# Side-chain swaps in a minibinder against Corynebacterium barstar

The target is barstar (barnase inhibitor) from Corynebacterium.

Target sequence: MSVGRAYVAFDLDQVPHGDIQDFLHWFDLAAEFDDDSGTTTPELTRWYEALRAQYQPTPGWDGTKYFVARDFVWARISDAAAEDTARQLARELGVGFYITGDSTIKVELPDGTVIA

Starting binder sequence: QPPRYYVRASAYPVGGKITVRVVISQDNGRVVADVTKSGIDPDNPDGPLSIDLSSVPEELRAEVLDRAERARRRELKMLNQ

This is the structural model for those sequences.
Amino acid sequence: MSVGRAYVAFDLDQVPHGDIQDFLHWFDLAAEFDDDSGTTTPELTRWYEALRAQYQPTPGWDGTKYFVARDFVWARISDAAAEDTARQLARELGVGFYITGDSTIKVELPDGTVIA
Amino acid sequence: QPPRYYVRASAYPVGGKITVRVVISQDNGRVVADVTKSGIDPDNPDGPLSIDLSSVPEELRAEVLDRAERARRRELKMLNQ
Repeated sequence: MSVGRAYVAFDLDQVPHGDIQDFLHWFDLAAEFDDDSGTTTPELTRWYEALRAQYQPTPGWDGTKYFVARDFVWARISDAAAEDTARQLARELGVGFYITGDSTIKVELPDGTVIA
Repeated sequence: QPPRYYVRASAYPVGGKITVRVVISQDNGRVVADVTKSGIDPDNPDGPLSIDLSSVPEELRAEVLDRAERARRRELKMLNQ
């Protein structure tokens, strides 16, 4: 089990991703201050709905949870197999991908570029 | 010139409590500090975070504490979904 990991898909047009520190600064602010409105871009909606259909929300501190904001979706998924699914969906849907809590700090773009 | 440091704070649940981890690295990816505070009560999370920063360069400690406290706040938000 990957302790402390959560998956973030984000909109490339709205989220700074050319420099890893600009991305991390944006994420710190966005994760703290944005609302879980349940409304996001069409591509992020597809990412979220595809994951949610396979990894449904569950109660409890160790449960699967989603945070759906205007420019990103933040998913903590109890099943570790979800990481590869979440990554591949992000690539297919043309959105950015980031794993919180990973010892390696990087952003993966859908064209295969890694920002580190 | 002084080295550029990257500070990344994350938080996650362990056994019903919150754990906060902060990793400090240089431009080349070399990790210079990796500090953790466990056992944070999600029902009483307010107040200064008591985290051992003795391994963190002194000039970064205020930033690291601020980032750790921000990570704690966003984890509470995620848990309250």

All structures and binding outcomes here come from computation, not from experiment.

## Arginine 8 to alanine

Alanine at this first-strand position is predicted to improve binding greatly. Arg8 hydrogen-bonds to the backbone of target Asp102; Ala8 gives that up, keeps touching target Ile105 and adds target Leu24. The binder's second strand also gains contacts, suggesting that a small side chain lets the sheet settle closer. This design becomes the parent, the base for further swaps.

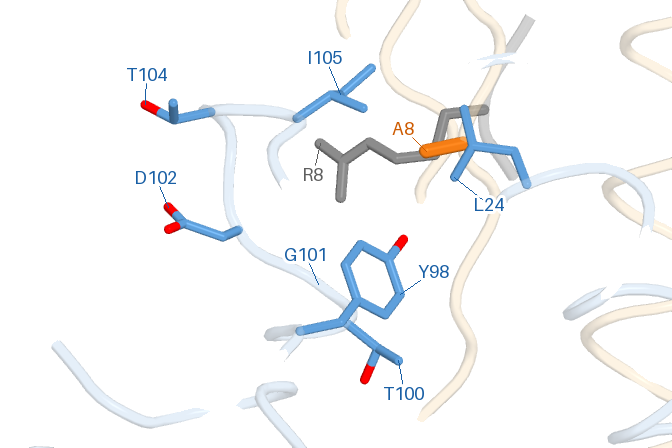
Arginine 8 to alanine is shown near target Leu24, Asp102 and Ile105, with the old side chain gray, the new orange and target residues blue. In every panel, a dashed line is a polar contact in that particular model; the text goes by what most predictions agree on, which may be fewer bonds.

## Arginine 21 to proline and leucine 79 to phenylalanine

This pair comes out far behind in the prediction. In the parent, Arg21 bonds to the backbone of target Gly101, and helical Leu79 rests against target Trp61 and Lys65. The variant cannot be placed reliably. Proline may disrupt the second strand, but neither swap is isolated.

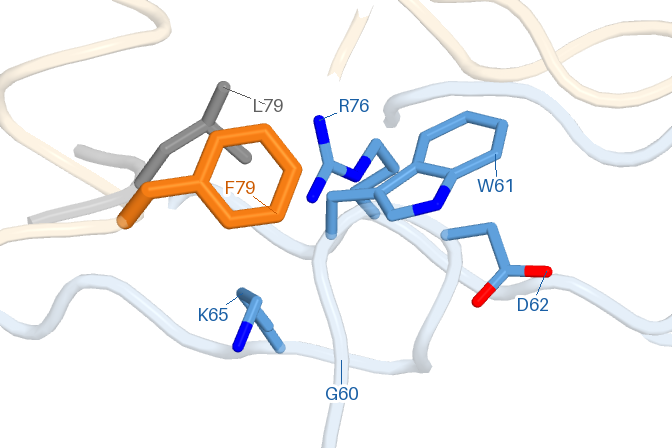
Leucine 79 to phenylalanine appears beside target Trp61 and Lys65.

## Alanine 8 to tryptophan and proline 42 to tryptophan

With two new tryptophans, the modelled interaction gets weaker. Trp8 reaches the same target residues as alanine, Leu24 and Ile105, while binder loop position 42 loses target Trp61. Either crowding under the sheet or the lost loop contact could be responsible.

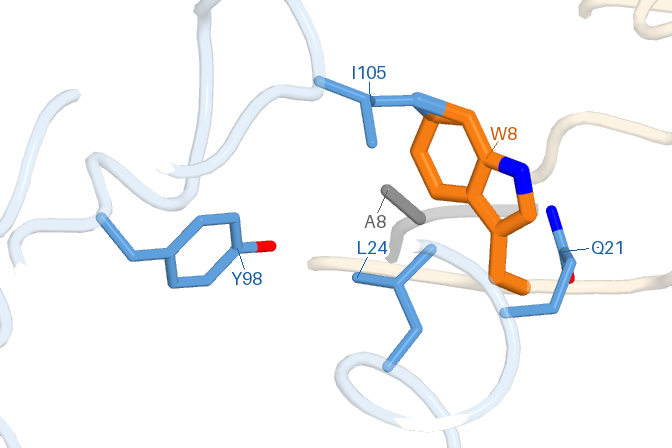
Alanine 8 to tryptophan is drawn with target Leu24 and Ile105.

## Serine 10 to aspartate

The aspartate design underperforms in silico. On the first strand, Ser10 only grazes target Gly101, whereas Asp10 bonds to its backbone and meets target Thr100. However, binder Ile18 and Pro42 both lose target Trp61, so the local gain may cost a better fit elsewhere.

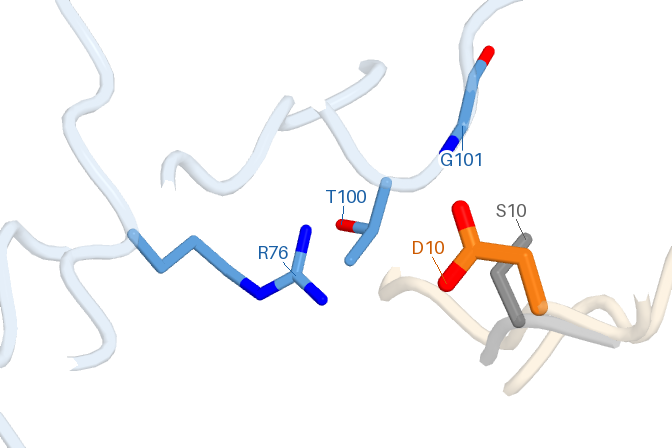
Serine 10 to aspartate is shown near target Thr100 and Gly101.

## Arginine 70 to glutamine and arginine 73 to proline

These helix swaps are predicted to impair binding severely. Both arginines form salt bridges with target Glu32 in the parent, and the variant yields no dependable complex. Lost charge pairing and a proline-distorted helix are both plausible causes.

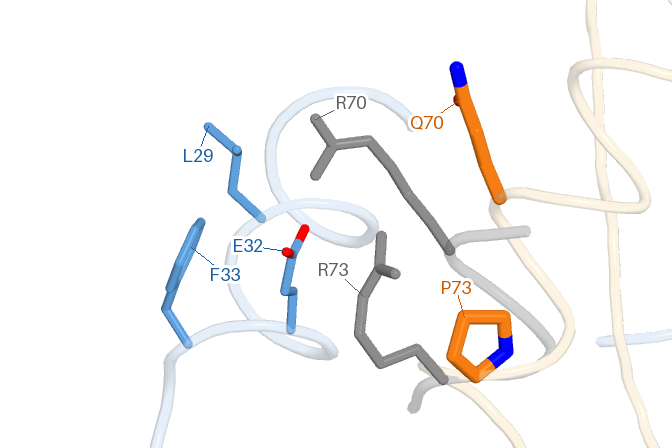
Arginine 70 to glutamine and arginine 73 to proline appear by target Glu32.

## Tyrosine 12 to tryptophan and glutamine 26 to aspartate

The prediction is essentially unchanged, and the parent stays. Trp12 lies against target Val3 and Gly4 as tyrosine does, suggesting that either aromatic ring serves this first-strand site. Binder position 26, on the second strand, makes no lasting contact in either form.

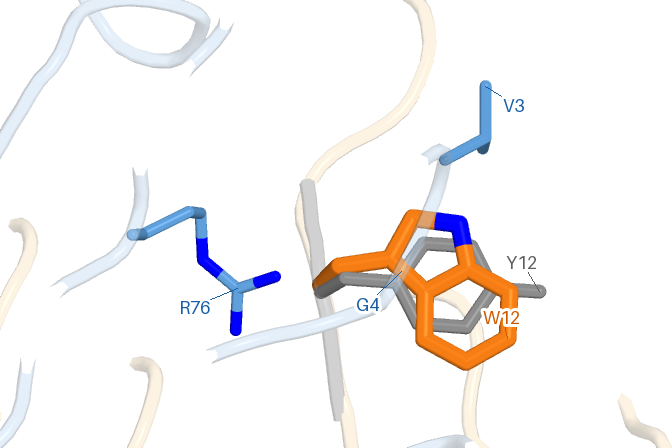
Tyrosine 12 to tryptophan is drawn with target Val3 and Gly4.

## Arginine 4 to asparagine and alanine 8 to phenylalanine

This design is expected to be a much weaker binder. Loop residue Asn4 lacks arginine's salt bridge to target Asp19, and Phe8 keeps target Leu24 but loses Ile105. Bulk at position 8 again accompanies a setback, though the missing charge may contribute.

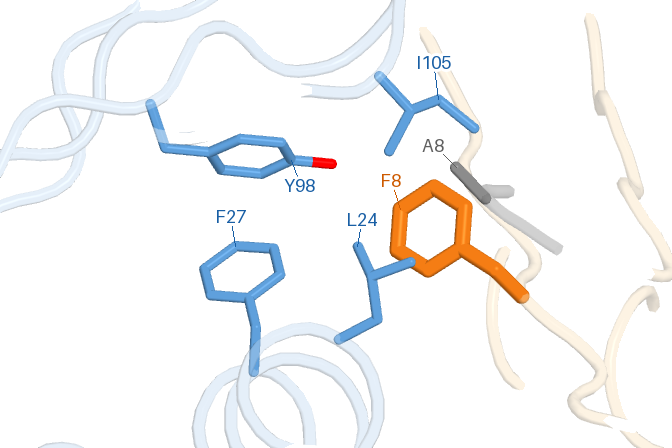
Alanine 8 to phenylalanine appears near target Leu24 and Ile105.

## Glutamine 81 to asparagine

Shortening the binder's terminal residue leaves the design level with the parent in silico, and it is not kept. A hydrogen bond to the backbone of target Tyr66 gives way to one with target Asp36, apparently an even trade.

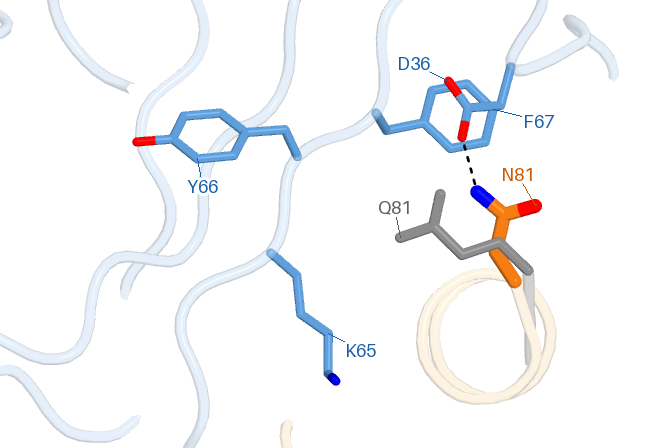
Glutamine 81 to asparagine is shown with target Asp36 and Tyr66.

## Alanine 11 to glutamate and serine 25 to tyrosine

Together these strand swaps come out behind in the prediction. Glu11 preserves the binder's backbone hydrogen bond to target Arg76, and Tyr25 meets target Ile105 more fully than serine does. Yet binder Arg21 and Val23 stop packing against target Ser103, perhaps because added bulk shifts the sheet.

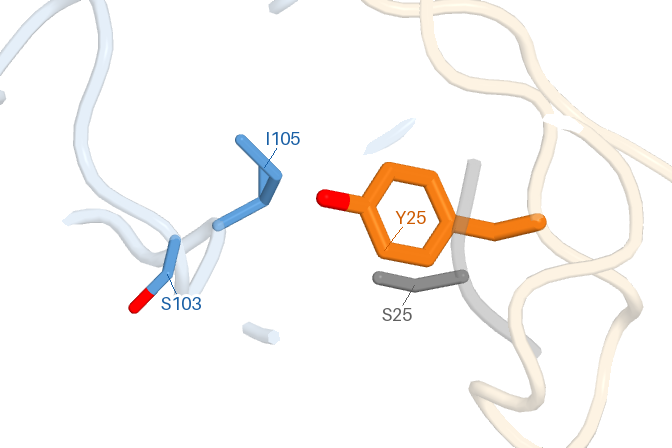
Serine 25 to tyrosine is drawn beside target Ser103 and Ile105.

## Tyrosine 12 to valine

With valine, the modelled interaction gets much weaker. Val12 retains target Val3 but loses Gly4, and the binder's helix drops salt bridges to target Asp28 and Glu32. The aromatic ring may help position the whole binder.

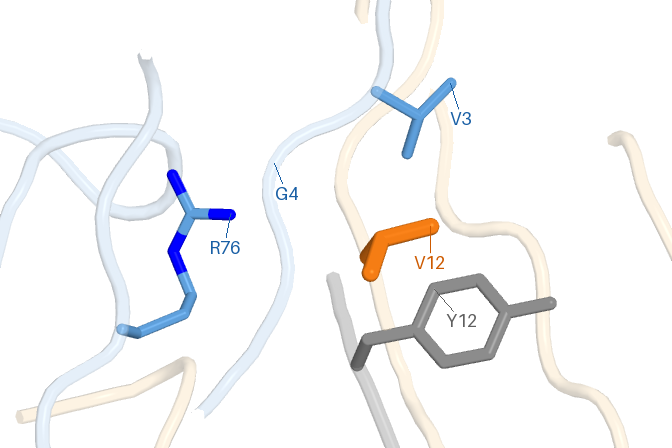
Tyrosine 12 to valine appears with target Val3 and Gly4.

## Tyrosine 12 to glutamate and glutamine 81 to asparagine

This combination underperforms in silico. Glu12 keeps tyrosine's packing partners, adding a hydrogen bond to target Gly4 and a salt bridge to target Arg76; Asn81 again bonds to target Asp36. Because the terminal swap is neutral alone, the likely cost is the missing ring, which polar contacts do not seem to replace.

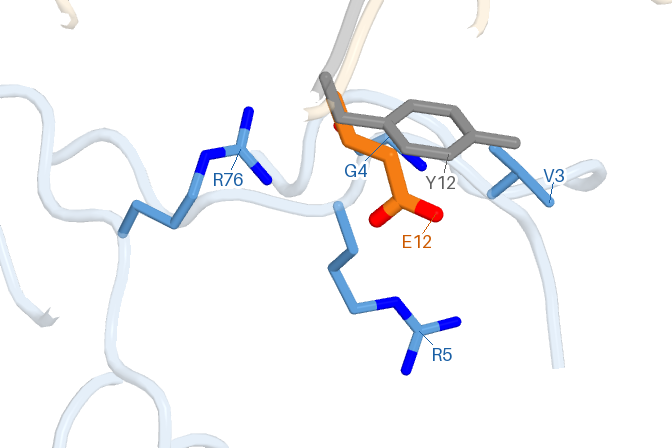
Tyrosine 12 to glutamate is shown near target Val3, Gly4 and Arg76.

## Isoleucine 18 to leucine and aspartate 46 to asparagine

The design comes out ahead in the prediction and becomes the parent. Second-strand Leu18 lacks isoleucine's steady contact with target Trp61 in this model, and binder loop position 46 has no consistent partner before or after. The contacts do not explain the gain.

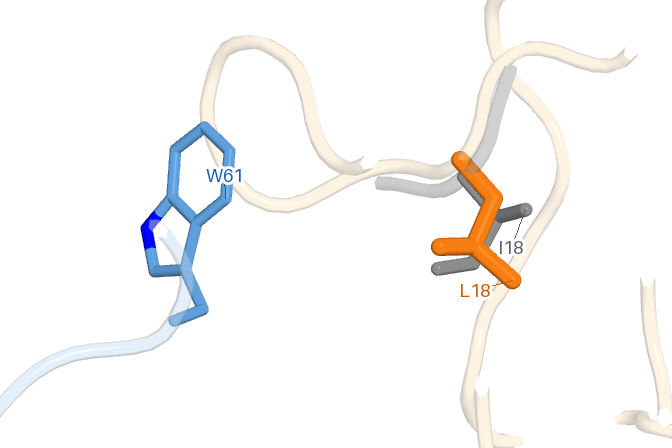
Isoleucine 18 to leucine is drawn beside target Trp61.

## Tyrosine 12 to valine in the Leu18, Asn46 parent

Valine is again predicted to impair binding severely. This time it touches target Gly4 and Arg76 but loses Val3, consistent with a side chain too short to span the patch that tyrosine covers.

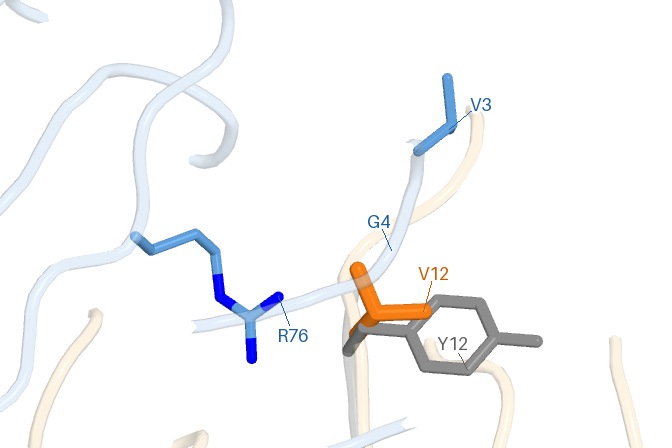
Tyrosine 12 to valine appears among target Val3, Gly4 and Arg76.

## Arginine 67 to lysine and glutamate 75 to tryptophan

A much weaker binder is expected from these helix swaps. Lys67 preserves the salt bridge to target Asp28. Trp75 forfeits the bridge to target Arg76 and merely brushes target Trp61, while binder Ala11 loses its backbone bond to that arginine. Position 75 is therefore the likelier cause.

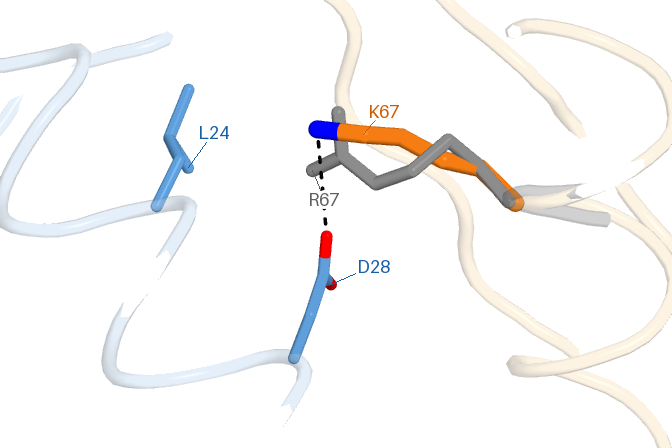
Arginine 67 to lysine is shown with target Leu24 and Asp28.

## Tyrosine 6 to glutamate and glycine 16 to leucine

In the prediction, this pair falls far behind. The parent's first-strand Tyr6 covers target Ile20 and Gln21, and its loop residue Gly16 skims target Trp61. No credible arrangement emerges for the variant; lost aromatic packing or reduced loop flexibility could explain that.

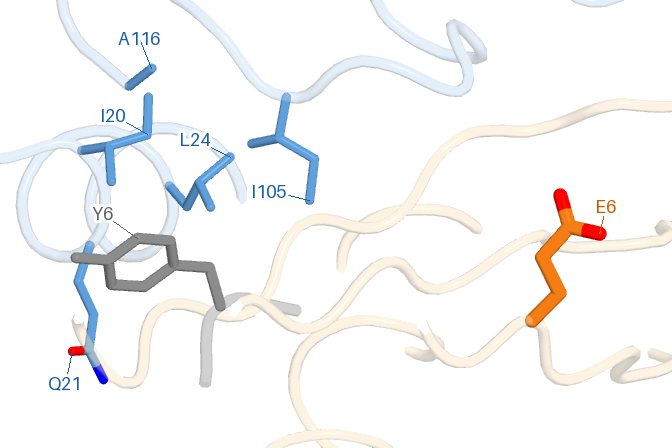
Tyrosine 6 to glutamate is overlaid on the parent's pose near target Ile20 and Gln21.

## Serine 25 to asparagine and glutamine 81 to asparagine

With both asparagines, the modelled interaction gets stronger, and this design becomes the parent. Where Ser25 hardly reaches the target, Asn25 hydrogen-bonds to the backbone of target Ser103 and Ile105, a role suited to an amide that both donates and accepts. Asn81 trades target Tyr66 for Asp36. That swap alone is neutral in an earlier parent, so Asn25 probably supplies the gain.

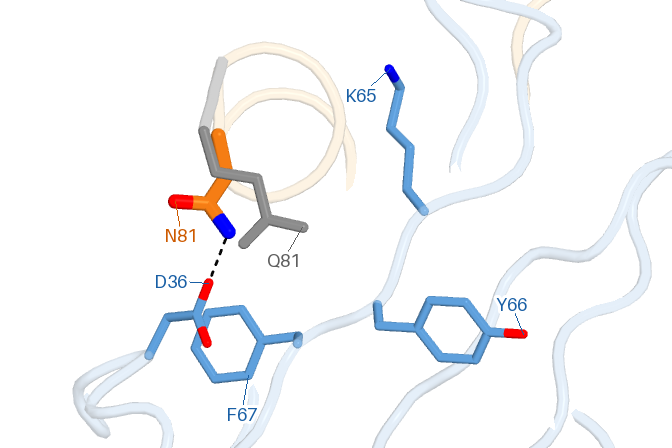
Glutamine 81 to asparagine is drawn near target Asp36 and Tyr66.

## Arginine 67 to lysine and lysine 77 to asparagine

Predicted binding holds about steady, and neither helix swap is kept. Lys67 still pairs with target Asp28. Asn77 gives up lysine's hydrogen bonds to the backbone of target Ala31, Glu32 and Asp34, which suggests that they are dispensable here.

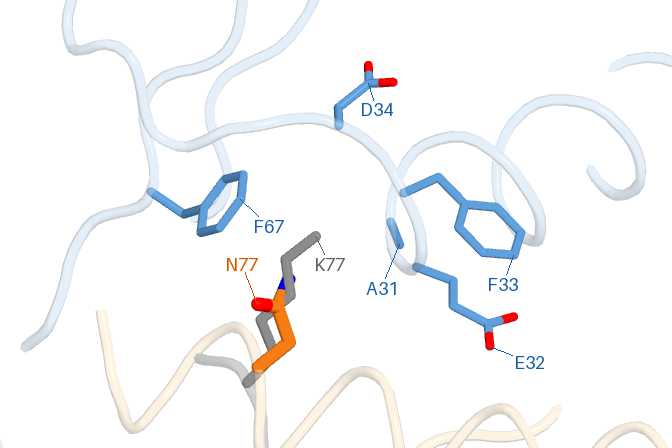
Lysine 77 to asparagine appears beside target Ala31, Glu32 and Asp34.

## Glycine 16 to phenylalanine and asparagine 81 to arginine

These loop swaps roughly tie with the parent in silico and are set aside. Phe16, like glycine, only grazes target Trp61, while Arg81 replaces a hydrogen bond to target Asp36 with a salt bridge. The chain end seems to accept various polar residues.

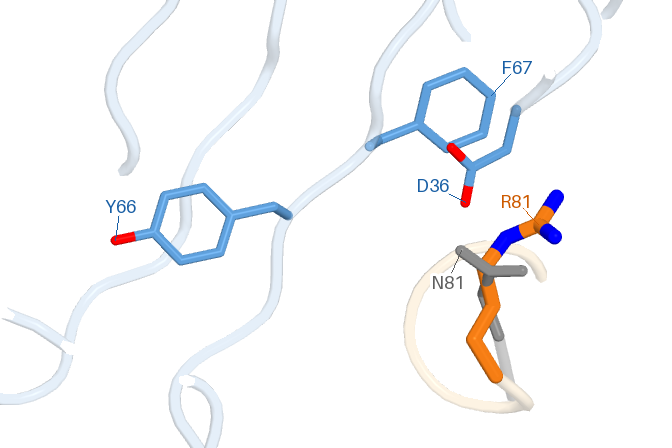
Asparagine 81 to arginine is shown with target Asp36, Tyr66 and Phe67.

## Arginine 74 to asparagine and asparagine 80 to methionine

This helix pair is predicted to impair binding. Arg74 pairs with target Asp28 and lies along target Phe27, Ala31 and Trp74; the shorter, neutral Asn74 reaches only target Ala31 and Glu32. Met80 loses just a marginal contact with target Trp61, so arginine's length and charge are probably the greater loss.

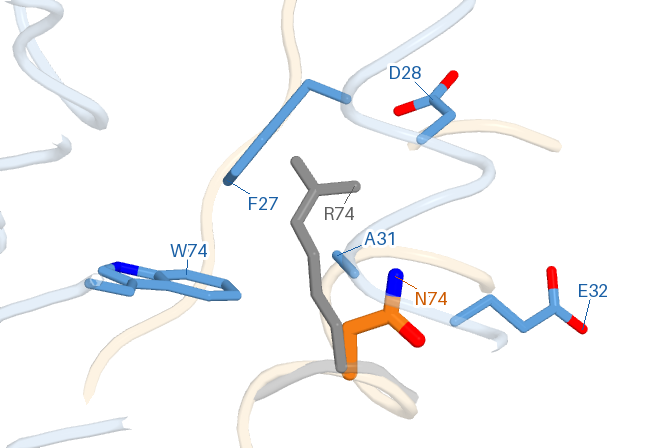
Arginine 74 to asparagine is drawn among target Phe27, Asp28, Ala31 and Trp74.

## The final design and what the target wants

The best design carries arginine 8 to alanine, isoleucine 18 to leucine, serine 25 to asparagine, aspartate 46 to asparagine and glutamine 81 to asparagine. It is expected to be a much stronger binder than the starting design.

Final sequence: QPPRYYVAASAYPVGGKLTVRVVINQDNGRVVADVTKSGIDPDNPNGPLSIDLSSVPEELRAEVLDRAERARRRELKMLNN

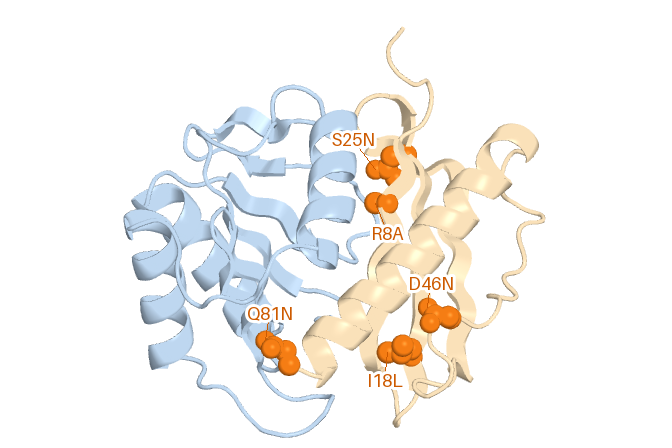
The final complex shows the target in pale blue and the binder in pale orange, with side chains that differ from the start as orange spheres.

On the binder's sheet, the predictions favor a small residue at position 8 facing target Ile105, an aromatic ring at 12 over target Val3 and Gly4, and probably an amide at 25 to meet the target's backbone. Serine is preferred to aspartate at 10. Binder Tyr6 and Arg21 appear worth keeping, though that evidence comes from paired swaps.

On the helix, they favor positive side chains at 67, 70, 73 and 74 opposite target Asp28 and Glu32, and glutamate at 75 opposite target Arg76, again judging from pairs. Binder Met78 and Leu79 supply hydrophobic packing, while positions 77 and 81 tolerate other polar residues. The predictions discourage bulk at 8, loss of the ring at 12, and prolines introduced within the contacting strands or helix.